# A nanobody against a Pseudonocardia multi-ubiquitin domain

An arginine stands on a helix of the target, a multi-ubiquitin domain-containing protein from Pseudonocardia, offering a positive charge at the end of a long aliphatic stem. Beside it lie a leucine, a loop and several strand residues. The binder is a 121-residue nanobody.

Target sequence: MTDVSNRKPRQVHFTLDGRKLVTDASRMPAAAILRLGGLDPAGYDLKQVRPGHREPIGYADTDEVAISNGDKFVSVRQTATVA

Starting nanobody: QVQLVESGGGLVQAGGSLRLSCAASGYTDSILISGWFRQAPGKEREGVAAMDLDDGYKLYADSVKGRFTISRDKGKNTVYLQMDSLKPEDTATYYCAANSGPGGGFEYAHWGQGTQVTVSS

Predicted complex (target, then binder):
Amino acid sequence: MTDVSNRKPRQVHFTLDGRKLVTDASRMPAAAILRLGGLDPAGYDLKQVRPGHREPIGYADTDEVAISNGDKFVSVRQTATVA
Amino acid sequence: QVQLVESGGGLVQAGGSLRLSCAASGYTDSILISGWFRQAPGKEREGVAAMDLDDGYKLYADSVKGRFTISRDKGKNTVYLQMDSLKPEDTATYYCAANSGPGGGFEYAHWGQGTQVTVSS
């Protein structure tokens, strides 16, 4: 059956803060991931936890985030520091 | 403000299909995200699908992967949830929700009344 998506033909699985989620997009802005997860991009940063790495990748709101099966993302509340 | 009205719920046999509709009225130009949630008796409300209305990006709960599709009618301020291959565990009250209003908050601030979906074996 033909998928109605204009992007990739299959869905990808990832987690955000431990929640198992599916999208039909292979990439989207970090802000879109946060908004779809119910989080305000002005108050949260998106970070990606990677196997074998101690430090997660941080994303700016406008960064295009590639999403592959098994990717793990976390949200981190921004601190109120110098604007 | 925004008002949301759901329709399309009902009783269906397992393996069947339903299409839920969510018609939005009021200050609909401010709606950024629209989504569907469900709650079965004794369970917490869970997100089922969400769509960014500007960019068209979509998000689904893993439990409905490949079976449910969120979509919109560009001209009618209506968001749909196409539910195929329904299972008894999909039985729940389904709610439409939107993130909108003056100023454009990011929590889902507007909710419909809910429509019952019952899937019999």
């Amino acid at each position: 059956m033909t998928d109605v998506s204009n992007r990739k033909p299959r869905q990808v699985h990832f987690t955000l803060d431990g929640r198992k989620l599916v999208t039909d997009a292979s990439r989207m802005p970090a802000a879109a991931i946060l908004r779809l997860g119910g989080l305000d991009p002005a108050g949260y940063d998106l970070k990606q936890v990677r196997p074998g790495h101690r430090e997660p990748i941080g994303y700016a709101d406008t960064d295009e985030v590639a999403i592959s099966n098994g990717d793990k993302f976390v949200s981190v509340r921004q601190t109120a520091t110098v604007a | 403000q925004v008002q949301l009205v759901e329709s399309g719920g009902g009783l269906v046999q397992a393996g069947g299909s339903l299409r839920l509709s969510c018609a939005a009225s009021g200050y609909t130009d401010s709606i950024l995200i629209s989504g569907w949630f469900r709650q079965a008796p004794g369970k917490e409300r869970e997100g089922v699908a969400a769509m960014d209305l500007d960019d068209g990006y979509k998000l689904y709960a893993d439990s409905v992967k490949g079976r449910f599709t969120i979509s919109r009618d560009k001209g009618k301020n209506t968001v749909y949830l196409q539910m195929d291959s329904l299972k008894p565990e999909d039985t729940a009250t389904y709610y439409c929700a939107a993130n909108s209003g003056p100023g454009g908050g990011f929590e889902y601030a507007h909710w419909g009344q809910g429509t019952q979906v019952t899937v019999s074996s």

Every structure and outcome here reflects how a prediction model sees the interface, and none is a laboratory measurement. Numbering runs sequentially along each chain, without an antibody scheme. Mutations are always in the binder, and each variant is built on and compared with the best design so far, the reference.

## CDR3 and the target's loop

With D54→I/P102→G/E107→G, the modelled interface improves. The starting nanobody has no reliable placement, whereas this variant docks, although I54 and G102 make no lasting contact and G107 only grazes target G38. Shedding two negative charges or loosening CDR3 may help, but the contacts do not explain the gain. This becomes the reference.

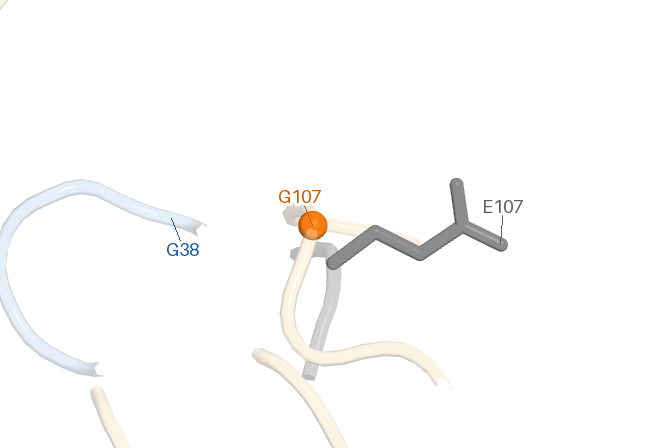
E107→G near target G38, with the old side chain gray, the new one orange and target residues blue. These views use one predicted model apiece and draw its polar contacts as dashes; some don't hold up in repeat predictions, and the text doesn't count them.

## CDR2 and the hydrophobic patch

Y57→V/L59→N/Y108→F scores far below the reference and cannot be placed with confidence. In the reference, binder Y57 rests on target A25, M28 and P29, L59 sits against target F14, T23 and L36, and Y108 brushes target L36. Valine has less reach than tyrosine, and asparagine brings a polar amide to a greasy surface, so both plausibly weaken the packing.

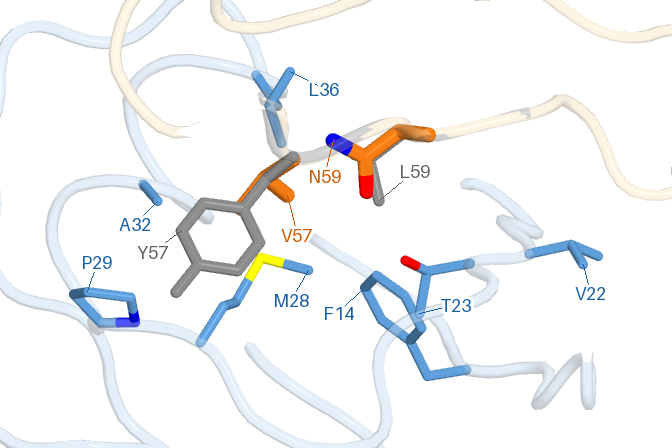
L59→N and Y57→V laid onto the reference pose, near target F14, M28, P29 and L36.

A50→S/Y57→F/L59→T is strongly disfavored by the calculation, and docking becomes uncertain. Phenylalanine keeps the ring at 57, but A50 and L59, which both lean on target L36, turn polar. The loss therefore cannot be pinned on the tyrosine's hydroxyl.

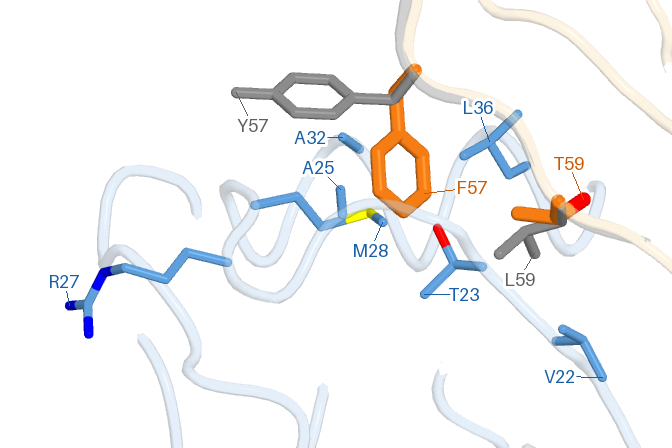
Y57→F and L59→T laid onto the reference pose, near target A25, M28 and L36.

## CDR1, CDR2 and CDR3 around the helix

I33→T/S34→V/G105→A/F106→G scores about level with the reference, which stays. Threonine packs against target R35 and L36 as isoleucine did, and position 34 remains out of contact. CDR3 gives up light touches on target D40 and G38, while framework K65 gains packing and a hydrogen bond with target H13. Those CDR3 touches seem dispensable, unless the new contact offsets them.

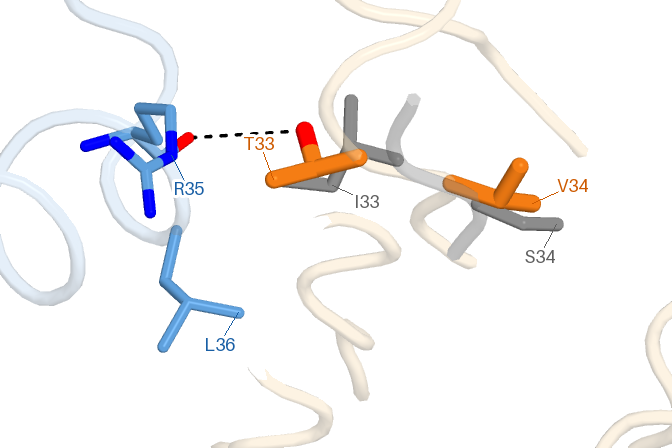
I33→T and S34→V beside target R35 and L36.

For Y57→D/G105→K/F106→I, the modelled interface deteriorates sharply, leaving no dependable pose. Binder G105 and F106 only skimmed target D40 and G38, so the likelier cause is a small carboxylate replacing the ring on target M28 and P29.

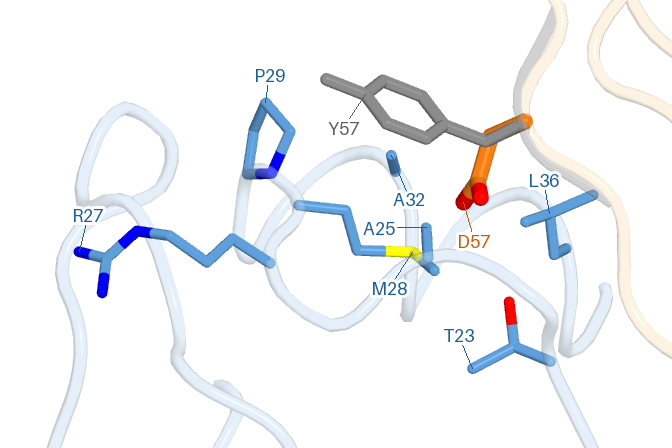
Y57→D laid onto the reference pose, near target A25, M28 and P29.

D52→G/Y57→F/L59→V/G107→A is far inferior by the score and fails to dock convincingly. Binder D52 formed a salt bridge with target R35 and packed against L36, and glycine has no side chain for either job. Shortening L59 may add to the damage.

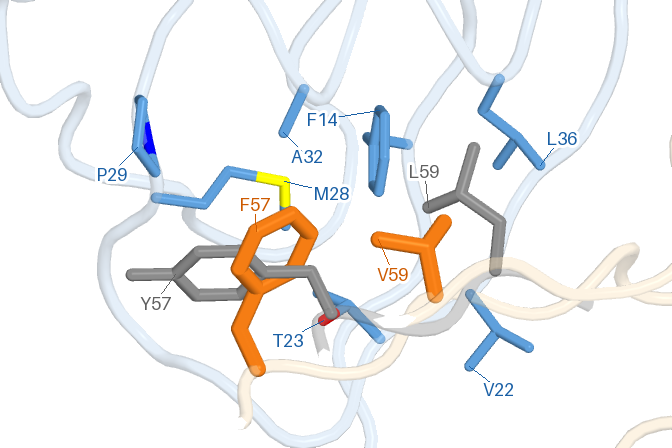
Y57→F and L59→V near target F14, M28, P29 and L36.

Y57→V/G104→K/G107→Q is predicted to bind much more weakly, with no settled orientation. The ring at 57 is gone again, and long side chains replace glycines that lay close to target D40 and G38. A possible attraction between the lysine and that aspartate does not rescue the variant.

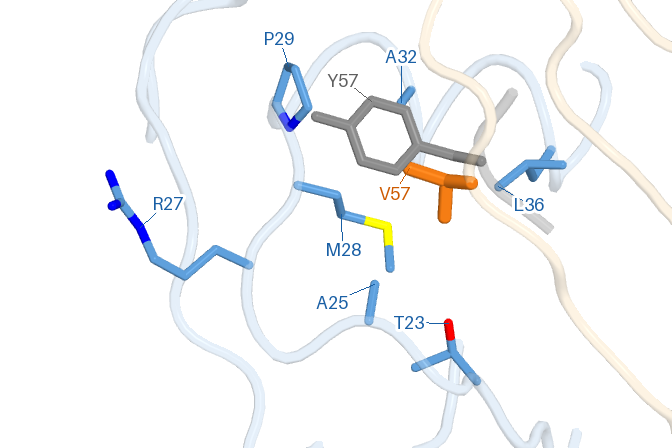
Y57→V near target A25, M28 and P29.

I33→L/Y57→I/G105→L/G107→R scores below the reference, by a plain margin rather than a large one. Its placement is also unreliable. Isoleucine is hydrophobic but may not cover target M28 and P29 as a flat ring does, and the other mutations alter contacts with target R35, L36, G38 and D40.

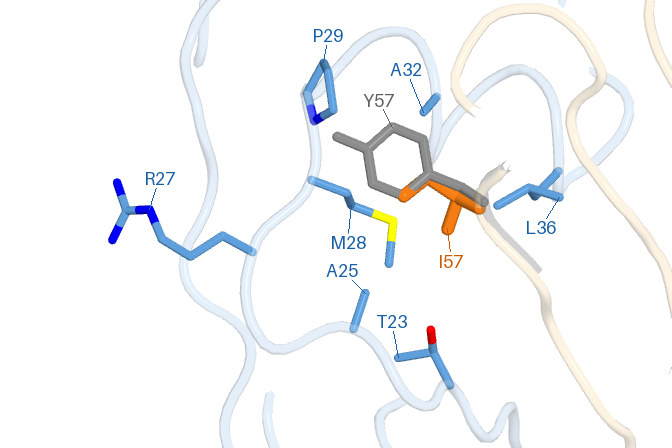
Y57→I near target A25, M28 and P29.

The calculation heavily disfavors I33→L/G105→Y/G107→D. The pose dissolves even with CDR2 intact. Leucine branches differently from isoleucine and may fit poorly against target R35 and L36. Alternatively, tyrosine and aspartate may crowd the target's loop, where D40 could also repel the new acid.

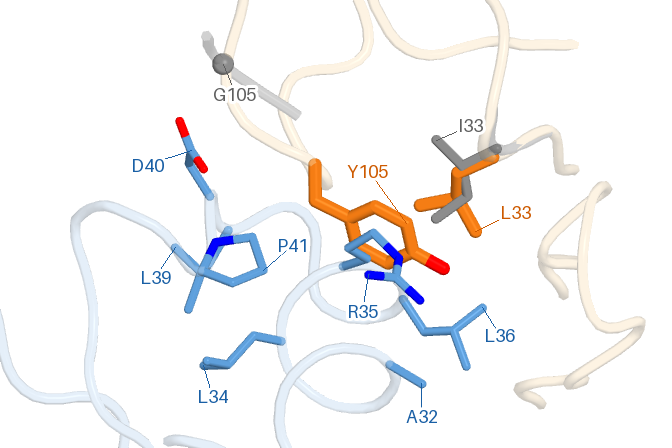
G105→Y and I33→L laid onto the reference pose, near target R35, L36 and D40.

With I33→L/Y57→W/K58→F, the score falls far below the reference, and no trustworthy complex emerges. Binder K58 bonded to target T23 through its backbone, which phenylalanine could in principle also do. That casts more suspicion on the larger ring at 57 and the leucine at 33.

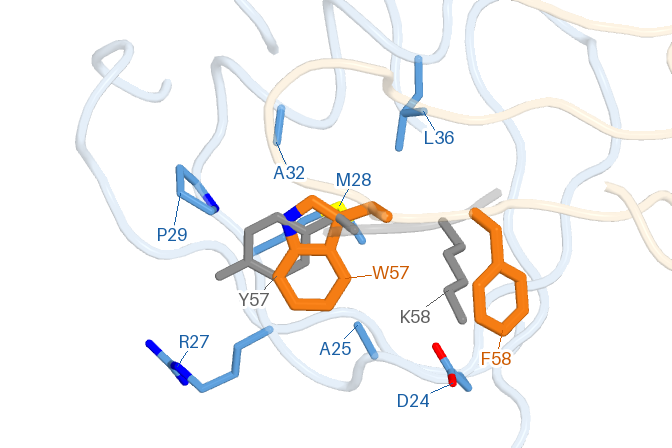
Y57→W and K58→F near target D24, A25, M28 and P29.

I33→T/S34→I/N99→L is predicted to bind much more tightly and becomes the reference. Binder T33 trades packing on target L36 for a hydrogen bond to the R35 backbone, while still lying against that arginine. L99 packs against target G38 and L39, where asparagine had no stable contact, and I34 stays clear of the target.

Elsewhere, binder L32, I54 and L59 gain packing on target D40, R35 and L21 respectively, while framework D62 loses its hold on target K20 and V22. Since T33 also appeared in the variant that scored level, the new hydrophobic contact at 99 is an attractive explanation, though it is not isolated.

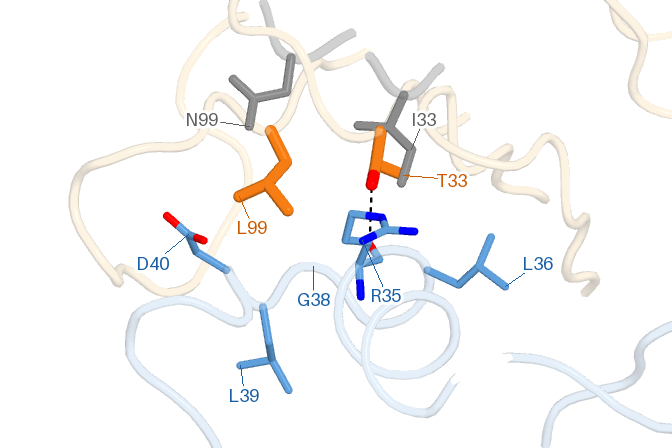
I33→T and N99→L beside target R35, L36, G38 and L39.

## The arginine and the neighboring loop

D55→W/Y57→W/G104→S makes the modelled interface much worse, though it still docks. Binder D55 had a salt bridge to target R35, while W55 finds no steady partner. W57 keeps target M28, P29 and A32 but loses A25, and S104 loses the glycine's backbone hydrogen bond to target D40.

Binder T33 and I54 also stop packing on R35, and L32 leaves D40, while D62 regains target V22. The two tryptophans may be nudging the nanobody out of position.

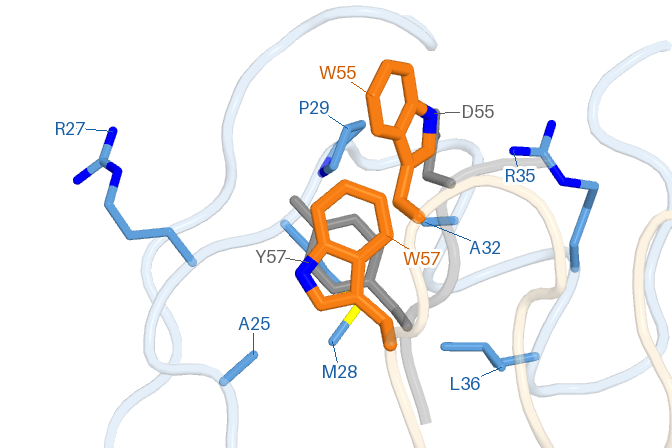
Y57→W and D55→W near target M28, P29, A32 and R35.

A50→L/G102→K/G107→A/Y108→F is markedly inferior by the score. L50 packs more fully on target L36, and F108 keeps the tyrosine's contact with target G38. However, binder positions 102, 103 and 104 lose their backbone hydrogen bonds to target D40, L32 loses its packing there, and 107 loses its backbone bond to G38. The glycines probably permit a loop shape that larger residues disturb.

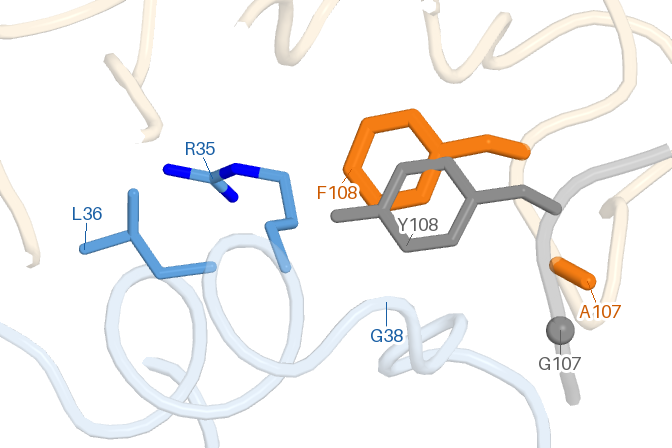
Y108→F and G107→A near target R35, L36 and G38.

Predicted binding weakens greatly with D52→Y/Y57→R/L59→W, and the pose is lost. Binder D52's salt bridge to target R35 can no longer form, and a charge replaces the ring on target M28 and P29. Tryptophan may also be too large for the leucine's place among target F14, L21 and L36.

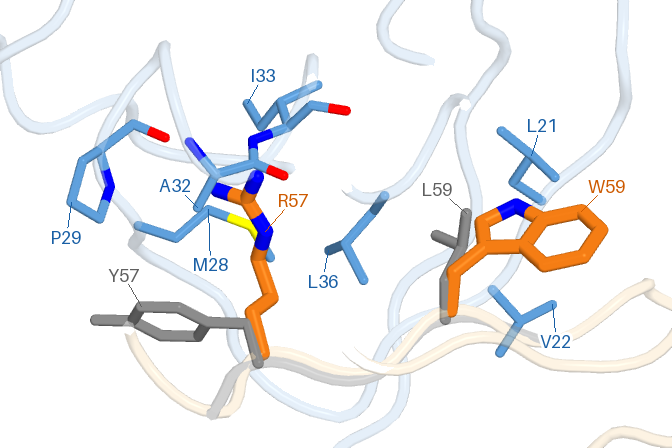
Y57→R and L59→W laid onto the reference pose, near target L21, M28, P29 and L36.

A50→I/M51→W/G102→R/F106→Q scores far below the reference. I50 packs on target L36, W51 grazes it as methionine did, and R102 keeps the backbone bond to target D40. The clearest loss is binder F106's packing on target L39 and Y44, which glutamine does not replace, while framework D62 and K65 gain contacts with target V22 and Q11. The tryptophan could also strain the nanobody's own fold.

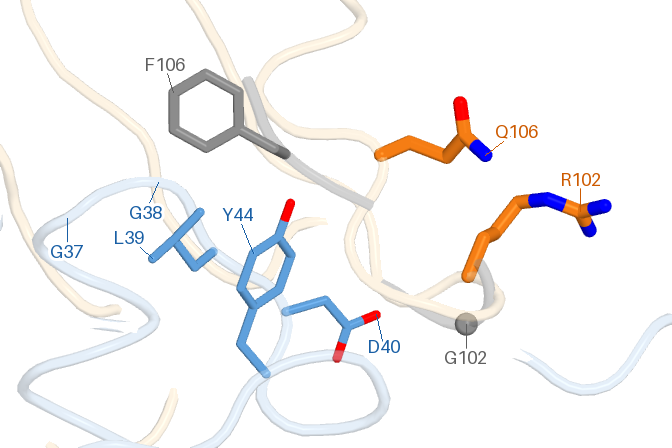
F106→Q and G102→R near target L39, D40 and Y44.

The modelled interface deteriorates severely with L32→A/T33→L/I54→S/L59→M, and the binder's position becomes uncertain. Binder L32, T33 and I54 all packed against target R35. Two now shrink, and the third loses its hydrogen-bonding hydroxyl, which probably uncovers the arginine. Methionine's fit against target F14, L21 and L36 cannot be judged separately.

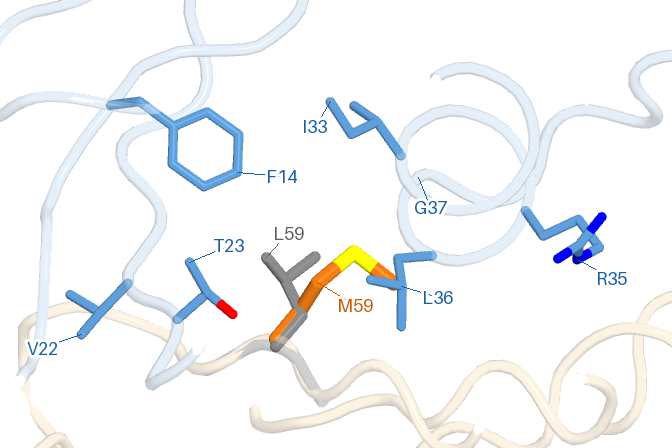
L59→M laid onto the reference pose, near target F14, T23 and L36.

## CDR2 along the target's strand

D55→G/K58→T/G101→P/G105→A is favored by the calculation and becomes the reference. Binder T58 keeps the backbone bond to target T23 and adds a hydrogen bond to D24, which suits a short hydroxyl side chain. P101 grazes target D40 as glycine did, and may stiffen CDR3.

The gain comes despite losses. G55 gives up a salt bridge and only brushes target R35. Binder positions 103, 104 and 105 lose their backbone bonds to target D40, with A105 now lightly touching target Y44 and R77, and F106 leaves Y44. The contacts alone do not account for the net improvement.

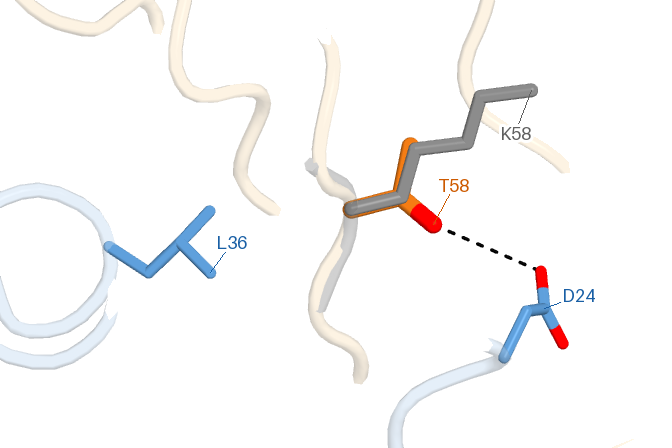
K58→T with target D24 and L36.

## What this target wants

The best design carries I33→T/S34→I/D54→I/D55→G/K58→T/N99→L/G101→P/P102→G/G105→A/E107→G. It scores far above the start and has a confidently predicted interface.

Its sequence: QVQLVESGGGLVQAGGSLRLSCAASGYTDSILTIGWFRQAPGKEREGVAAMDLIGGYTLYADSVKGRFTISRDKGKNTVYLQMDSLKPEDTATYYCAALSPGGGAFGYAHWGQGTQVTVSS

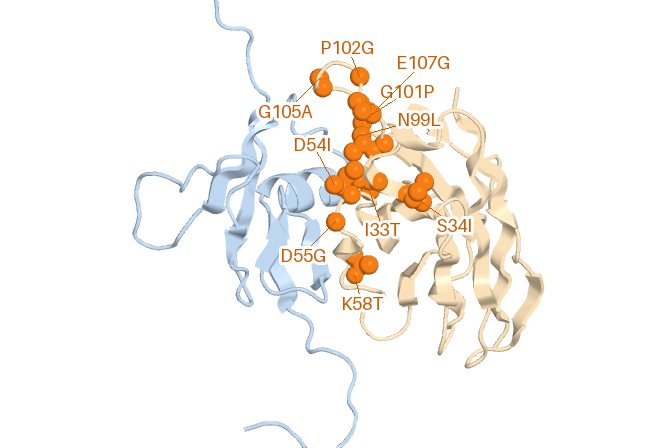
The whole final complex, target pale blue and binder pale orange, with side chains that differ from the start as orange spheres.

The predictions favor enclosing target R35. Binder D52 supplies the countercharge, T33 bonds to the arginine's backbone, and L32, I54 and L99 pack around it. A second acid at binder 55 appears unnecessary.

They also favor tyrosine at binder 57, over target A25, M28, P29 and A32, and leucine at 59, against target F14, L21 and L36. Every variant replacing either scores lower, although neither is ever changed alone. Alongside, binder T58, Y60 and D62 make backbone hydrogen bonds to target T23, V22 and K20, and a small polar side chain at 58 reaches D24.

In CDR3, the preferred design has hydrophobic L99 on target G38 and L39, Y108 on G38, and G102 bonding through its backbone to D40. The calculations argue against replacing the glycines at binder 102, 104 and 107, putting leucine at 33, adding bulk at 50, or removing the acid at 52. Each of these warnings rests on combined mutations.